The target was the DUF7320 domain-containing protein from Muldoonvirus.

Target sequence: MITDKSFTIEEFAQKSNQLIQEVVKRMNERNERVTIQVERTGFAQYDIIAQEQGFTYGVTISRQKDGRVTTNRFYGA

Starting nanobody, numbered sequentially along the chain: QVQLQESGGGLVQAGGSLRLSCAASGHSISDLSMGWFRQAPGKEREFVGAIRARRGFISYADSVKDRFTISRDNAKNTVYLEMNNLKPEDTAVYYCAASKNPRRFVYNPEDADYWGQGTQVTVSS

In silico complex, binder last:
Amino acid sequence: MITDKSFTIEEFAQKSNQLIQEVVKRMNERNERVTIQVERTGFAQYDIIAQEQGFTYGVTISRQKDGRVTTNRFYGA
Amino acid sequence: QVQLQESGGGLVQAGGSLRLSCAASGHSISDLSMGWFRQAPGKEREFVGAIRARRGFISYADSVKDRFTISRDNAKNTVYLEMNNLKPEDTAVYYCAASKNPRRFVYNPEDADYWGQGTQVTVSS
């Protein structure tokens, strides 16, 4: 997913908090027993990582060079 | 010093398949976050997919999800991009990219520390 709006660095700090809360809520709605970690992986990038037994997945929230905000789903073991 | 070398590009008919390789040297790919990008004439480099270091989490651009598969072979120090059901709009130079930061996906060109030379993929109707 990618936003139409371009965010400044300051605006991204506020927007990322909102998005993190929304992602965590959706993960808990799917499985209330999931283990969720939030990790800042760069200046304008966060991972929300969910762990179920034998299955790990997540969402990366990042600000692009042009200021648009993206979310990317990822999967793994 | 990390060096990346793409191979496997070529001409393929629409609906066909092709597998690209990105061989790394100077560093173990198990500790590199790697990504695939593509660039069509007159356009900016576009994210295709990424594999993160170590545990190997994988992410795809929406436009290629379910058609493209990323994998790696640590013994050969090589990452692969398997492209299926190819379309003319997949025509581009494909680049592999890498970052030494194992906790970060290479989603954007500025996330990469190293780039390969690129390999041409041409999909004809």
């Amino acid at each position: 997913m990618i936003t139409d709006k371009s965010f400044t660095i300051e605006e991204f700090a506020q927007k990322s908090n909102q998005l993190i809360q929304e992602v965590v809520k959706r993960m808990n709605e799917r499985n209330e027993r999931v283990t969720i970690q939030v990790e800042r992986t760069g200046f304008a990038q966060y991972d929300i990582i969910a762990q179920e037994q034998g299955f790990t997945y997540g969402v990366t929230i990042s600000r692009q060079k042009d200021g648009r905000v993206t979310t990317n789903r990822f999967y793994g073991a | 010093q990390v060096q990346l070398q793409e191979s496997g590009g070529g001409l393929v008919q629409a609906g066909g398949s092709l597998r690209l390789s990105c061989a790394a040297s100077g560093h173990s790919i198990s500790d590199l976050s790697m990504g695939w990008f593509r660039q069509a004439p007159g356009k900016e480099r576009e994210f295709v997919g990424a594999i993160r270091a170590r545990r190997g989490f994988i992410s795809y651009a929406d436009s290629v999800k379910d058609r493209f598969t990323i994998s790696r072979d640590n013994a050969k120090n090589t990452v692969y991009l398997e492209m299926n059901n190819l379309k003319p709009e997949d025509t581009a130079v494909y680049y592999c990219a890498a970052s030494k930061n194992p906790r970060r996906f290479v989603y954007n060109p500025e996330d990469a520390d190293y780039w390969g030379q690129g390999t041409q993929v041409t999909v004809s109707s």

All structures and effects on binding described here were computed, and none was measured.

## Mutant 1: Ser28Thr

Ser28Thr left computed binding about the same. Neither serine nor threonine kept a steady contact with the target from this CDR1 position, so the extra methyl group apparently had nothing to act on. The starting design remained the current lead.

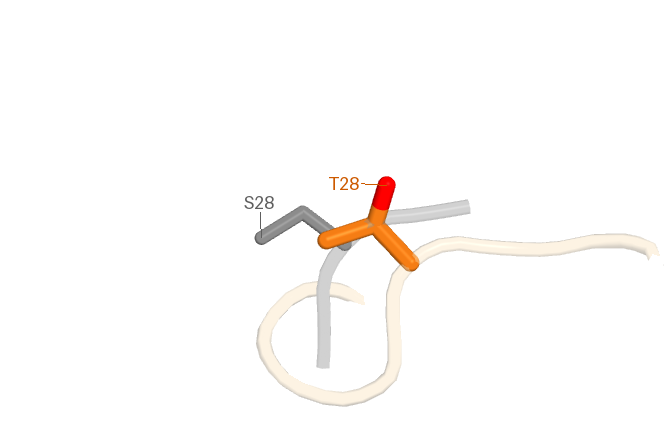
Ser28Thr, with the old side chain in gray and the new in orange; target residues, blue in these close-ups, are too distant to appear here. These views use one predicted model apiece and draw its polar contacts as dashes; the text counts only contacts that most of the models share.

## Mutant 2: Ile58Met

With Ile58Met in CDR2, the modelled interaction was essentially unchanged. Both residues formed a backbone-to-backbone hydrogen bond with target Tyr75. That bond does not use the side chain, which probably explains the tolerance. Ile58 stayed.

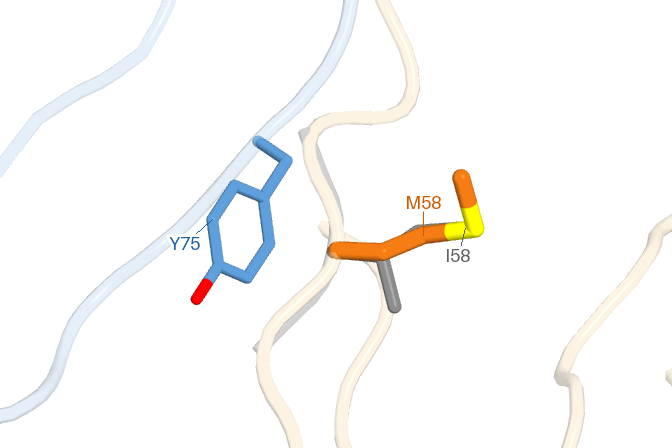
Ile58Met beside target Tyr75.

## Mutant 3: Gly56Pro

Gly56Pro ranked higher and became the current lead. Neither residue made steady contact with the target, but the neighbouring binder Phe57 gained packing against target Ile49. Proline restricts a backbone that glycine leaves flexible, so it may have held CDR2 in a shape that presented Phe57 better.

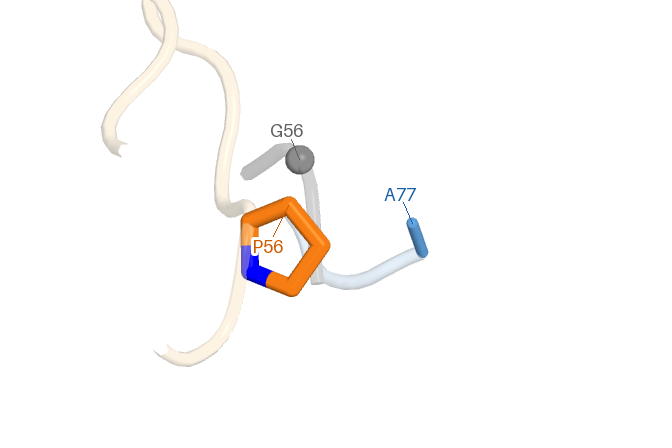
Gly56Pro with target Ala77.

## Mutant 4: Arg52Asn

Arg52Asn made no clear difference to predicted affinity and was not kept. In CDR2, Arg52 had formed salt bridges with target Glu39 and Asp47, whereas the shorter, neutral asparagine had no lasting contact. Binder Phe57 also lost its packing on target Tyr75. However, binder Arg54 picked up a salt bridge to Glu39, which may have compensated.

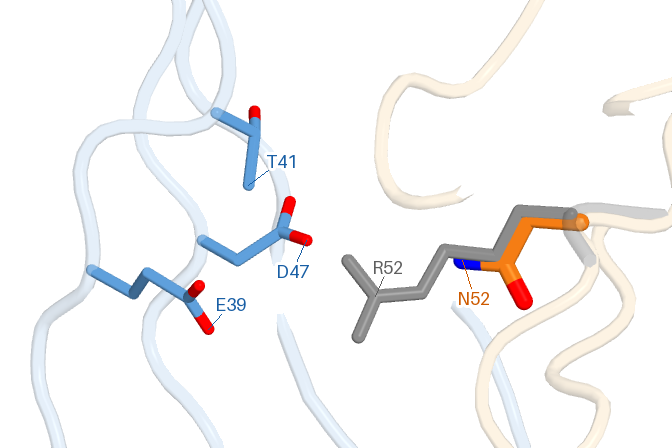
Arg52Asn near target Glu39, Thr41 and Asp47.

## Mutant 5: Phe105Ile

Computed binding went down with Phe105Ile in CDR3, and the change was dropped. Isoleucine still lay against target Phe74, but probably covered it less well than a flat aromatic ring. Binder Phe57 lost contact with target Tyr75, as did binder Arg104 with target Gln45. New CDR2 contacts, from Arg55 to target Gln51 and from Pro56 to target Ala77, were evidently not enough to offset this.

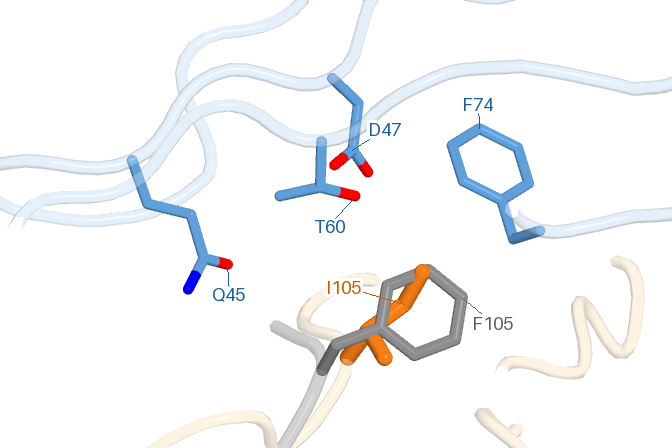
Phe105Ile among target Gln45, Asp47, Thr60 and Phe74.

## Mutant 6: Tyr107Phe

Tyr107Phe was expected to reduce affinity sharply, so tyrosine stayed. This CDR3 residue had packed against target Thr60 and Asn72 and hydrogen-bonded to Thr60. Phenylalanine preserved the packing but lost the bond, and binder Phe57 came away from target Ile49 and Tyr75. Since only a hydroxyl was removed, that group appeared to be an important anchor.

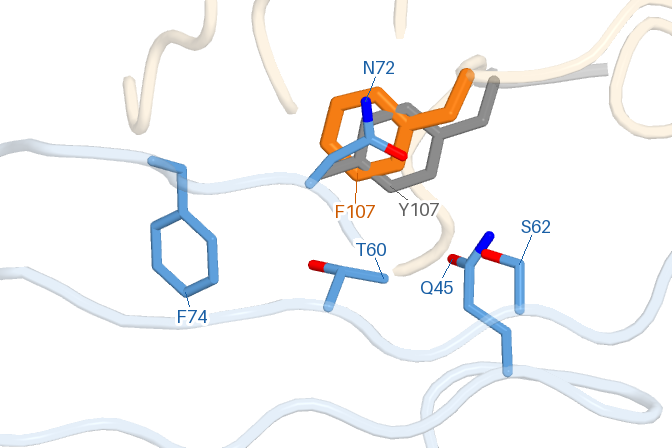
Tyr107Phe with target Gln45, Thr60, Ser62, Asn72 and Phe74.

## Mutant 7: Tyr107Asp

Tyr107Asp ranked far below the current lead and was discarded. The mutant could not be placed reliably on the target, so its contacts were uncertain. A short, charged aspartate was probably unable to reproduce either the ring's packing or the hydroxyl's reach to target Thr60.

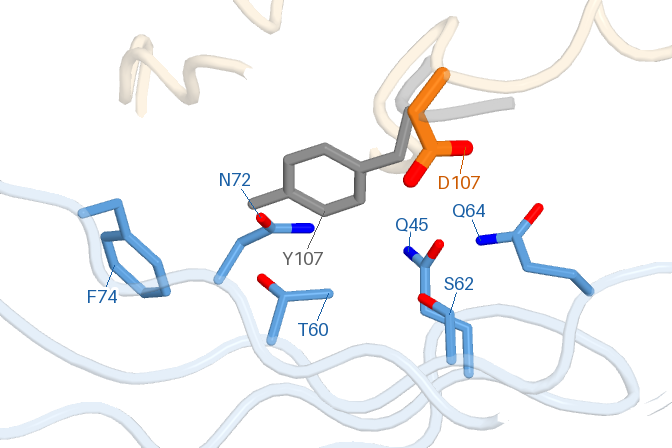
Tyr107Asp with target Gln45, Thr60, Ser62, Gln64, Asn72 and Phe74.

## Mutant 8: Ile58Pro

The modelled interaction got weaker with Ile58Pro, which was not retained. Proline has no backbone NH to donate, and the main-chain hydrogen bond to target Tyr75 disappeared, leaving only a glancing contact with target Phe74. Binder Phe57 and Ser59 lost packing on target Ile49 and Phe74, respectively, although new contacts formed elsewhere, including a salt bridge from binder Arg55 to target Glu39. Given that methionine was tolerated, the backbone seemed to matter most here.

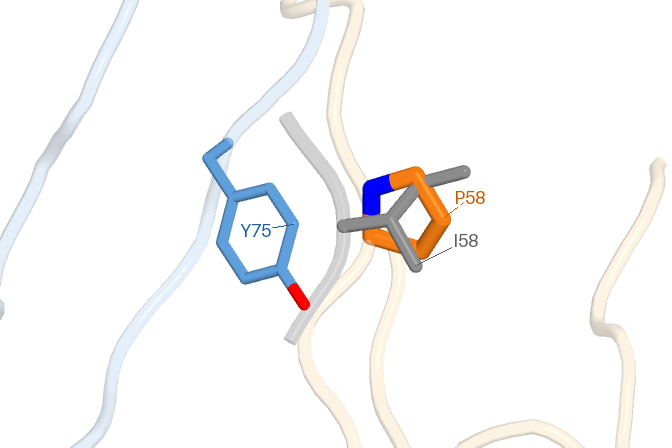
Ile58Pro beside target Tyr75.

## Mutant 9: Asn108His

Asn108His was expected to enhance affinity, and it joined Gly56Pro in the current lead. Asparagine at this CDR3 position had hydrogen-bonded to target Gln64. Histidine instead bonded to target Ser62 and Thr70 while packing against Gln64 and Thr70. Its ring offers both polar nitrogens and a flat face, which plausibly suited this hydroxyl-bearing patch.

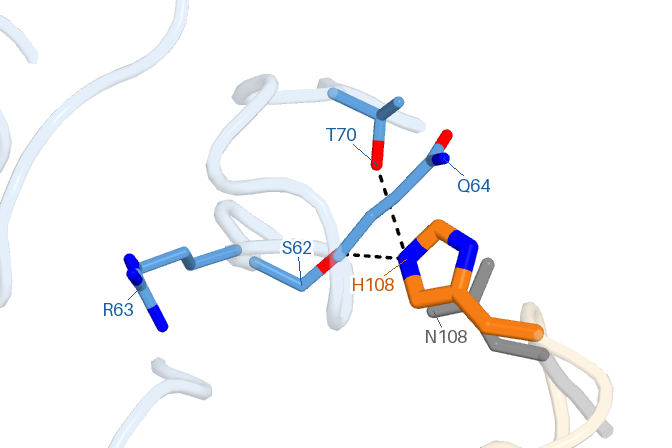
Asn108His among target Ser62, Arg63, Gln64 and Thr70.

## Mutant 10: Tyr107Leu

Tyr107Leu lowered computed binding and was set aside. Like phenylalanine, leucine maintained packing on target Thr60 and Asn72 but could not hydrogen-bond to Thr60. Binder Arg104 gained a bond to the backbone of target Phe43, which apparently did not make up the loss.

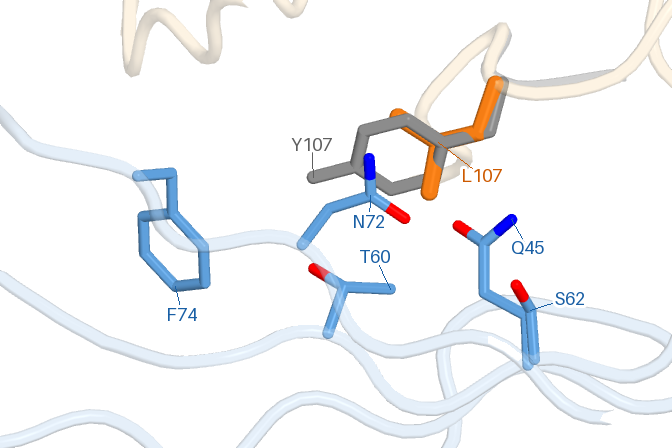
Tyr107Leu with target Gln45, Thr60, Ser62, Asn72 and Phe74.

## Mutant 11: Ser59Glu

Ser59Glu ranked much lower, and the current lead stood. In CDR2, Ser59 had hydrogen-bonded to the backbone of target Arg73 and rested against Phe74. No dependable binding geometry emerged for the mutant. Glutamate may have been too long, and too costly to bury, in a spot so near the target's main chain.

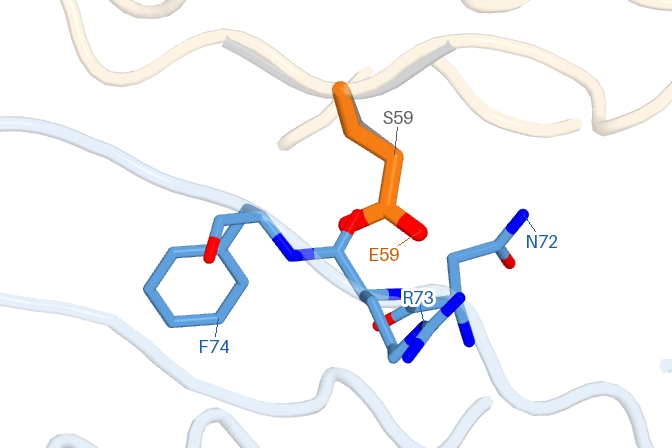
Ser59Glu laid onto the earlier design's pose, with target Asn72, Arg73 and Phe74.

## Mutant 12: Phe105Tyr

Predicted affinity fell with Phe105Tyr, so phenylalanine was kept. Tyrosine retained the backbone hydrogen bond to target Gln45 and the packing on Phe74, and added packing against Gln45 and Asp47. Meanwhile, binder Arg52 lost its salt bridge to target Glu39, and binder Phe57 lost contact with target Ile49. Accommodating the hydroxyl may have disturbed CDR2, costing more than the local contacts gained.

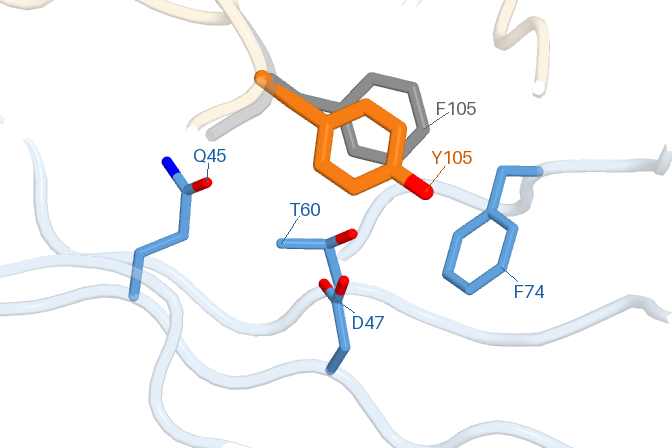
Phe105Tyr among target Gln45, Asp47, Thr60 and Phe74.

## Mutant 13: Glu110Ser

Glu110Ser weakened the modelled interaction and was not carried forward. From CDR3, glutamate had packed against target Lys65 and hydrogen-bonded to its backbone. Serine still touched that lysine but lost the bond, presumably for lack of reach. The salt bridge between binder Arg52 and target Glu39 also disappeared.

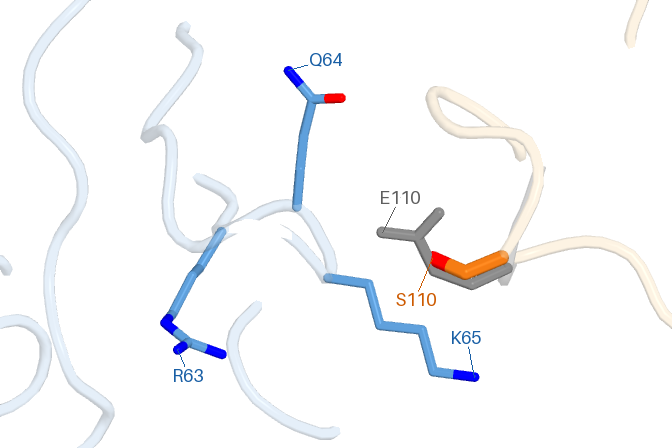
Glu110Ser near target Arg63, Gln64 and Lys65.

## Mutant 14: Tyr107Arg

Tyr107Arg ranked far lower and was dropped. As with aspartate, the position of the nanobody on the target became uncertain. Arginine has length and hydrogen-bond donors, but its flexible, charged chain was probably a poor substitute for a rigid ring against target Thr60 and Asn72.

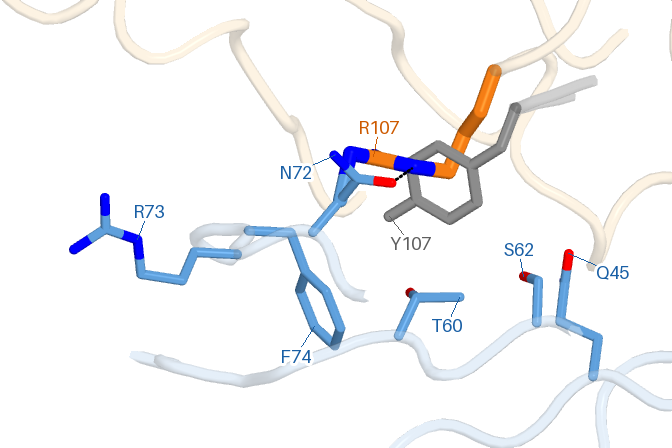
Tyr107Arg with target Gln45, Thr60, Ser62, Asn72, Arg73 and Phe74.

## Mutant 15: Arg104Tyr

Computed binding went up with Arg104Tyr, which was added to the current lead. Arginine at this CDR3 position had only grazed target Thr41, Gly42 and Gln45, whereas tyrosine packed against them all. Glycine's lack of a side chain leaves the backbone exposed, and an aromatic ring likely covered this uncharged surface better.

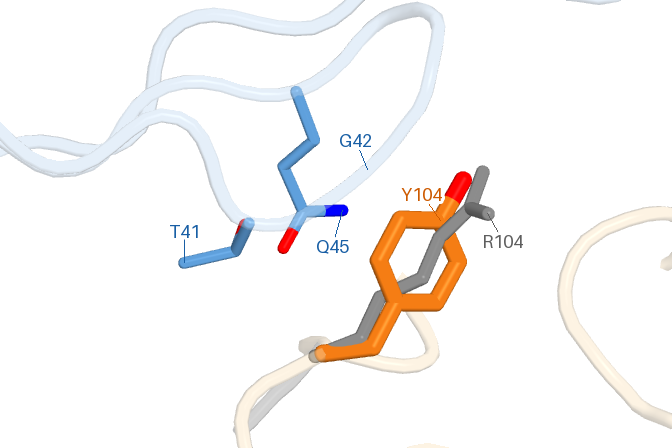
Arg104Tyr with target Thr41, Gly42 and Gln45.

## Mutant 16: Tyr107Asn

With Tyr107Asn, the modelled interaction became much weaker, and the change was rejected. Asparagine hydrogen-bonded to target Asn72 but lost tyrosine's packing and its bond to Thr60. The nanobody shifted, and binder Phe57, Ser59 and Asn101 lost contacts with target Tyr75, Phe74 and Thr41, respectively. New interactions, including a salt bridge from binder Asp62 to target Arg73, did not appear to compensate.

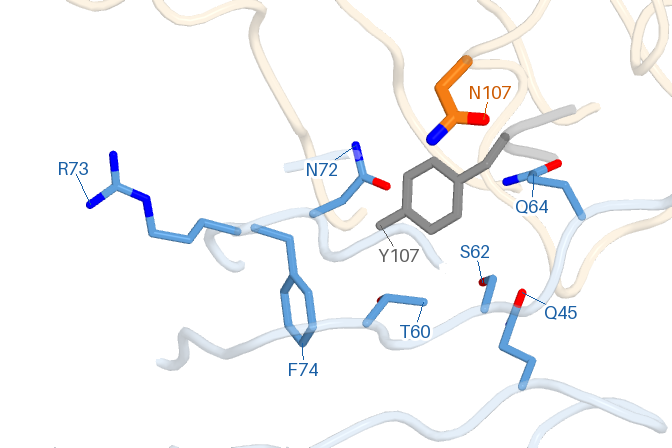
Tyr107Asn with target Gln45, Thr60, Ser62, Gln64, Asn72, Arg73 and Phe74.

## Mutant 17: Tyr107Leu

Tyr107Leu, now made on the lead carrying Tyr104, caused a large drop in computed binding and was not kept. Leucine again packed on target Thr60 and Asn72 without the hydrogen bond. This time binder Tyr104 and Phe105 also lost packing on target Thr41 and Asp47, respectively, and the binder's framework Lys65 lost a hydrogen bond to target Tyr75. These wider losses may explain the steeper fall than in mutant 10.

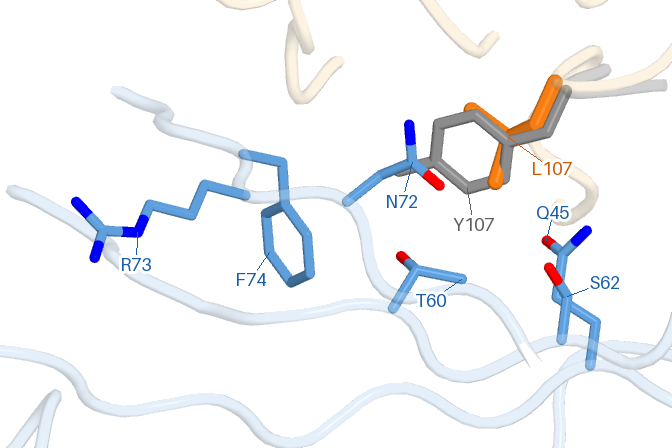
Tyr107Leu with target Gln45, Thr60, Ser62, Asn72, Arg73 and Phe74.

## The final design and the target's preferences

The best design was Gly56Pro + Arg104Tyr + Asn108His. It ranked far higher than the starting nanobody, and its interface was predicted with confidence.

Final sequence: QVQLQESGGGLVQAGGSLRLSCAASGHSISDLSMGWFRQAPGKEREFVGAIRARRPFISYADSVKDRFTISRDNAKNTVYLEMNNLKPEDTAVYYCAASKNPRYFVYHPEDADYWGQGTQVTVSS

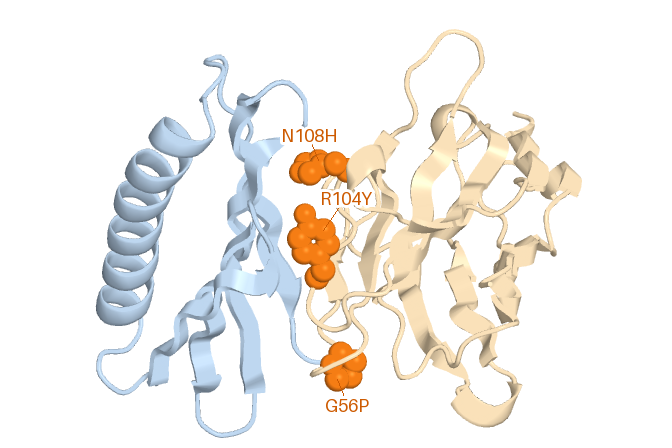
The final complex, with the target in pale blue, the binder in pale orange and the side chains that differ from the start as orange spheres.

The predictions favored rings and well-placed hydrogen bonds across the target's strands. In CDR3, binder position 107 needed tyrosine, with its ring on target Thr60 and Asn72 and its hydroxyl bonded to Thr60. Every replacement tried, whether nonpolar, polar or charged, ranked lower. Position 105 did best with phenylalanine against target Phe74, ahead of isoleucine and tyrosine. Tyrosine at 104 suited target Thr41, Gly42 and Gln45, histidine at 108 suited target Ser62, Gln64 and Thr70, and glutamate at 110 reached the backbone of target Lys65 where serine did not.

In CDR2, the predictions favored proline at 56, beside a Phe57 that packed on target Ile49, Thr56 and Phe74 through Gly76. Position 58 took isoleucine or methionine but needed a backbone able to pair with target Tyr75, and position 59 preferred a small serine next to the backbone of target Arg73. Binder Arg52 and Arg55 faced the target's acidic Glu39, although Arg52 could be exchanged for asparagine with little computed effect. The changes to avoid were proline at 58, glutamate at 59, a shortened side chain at 110, and the replacement of Phe105 or, above all, Tyr107.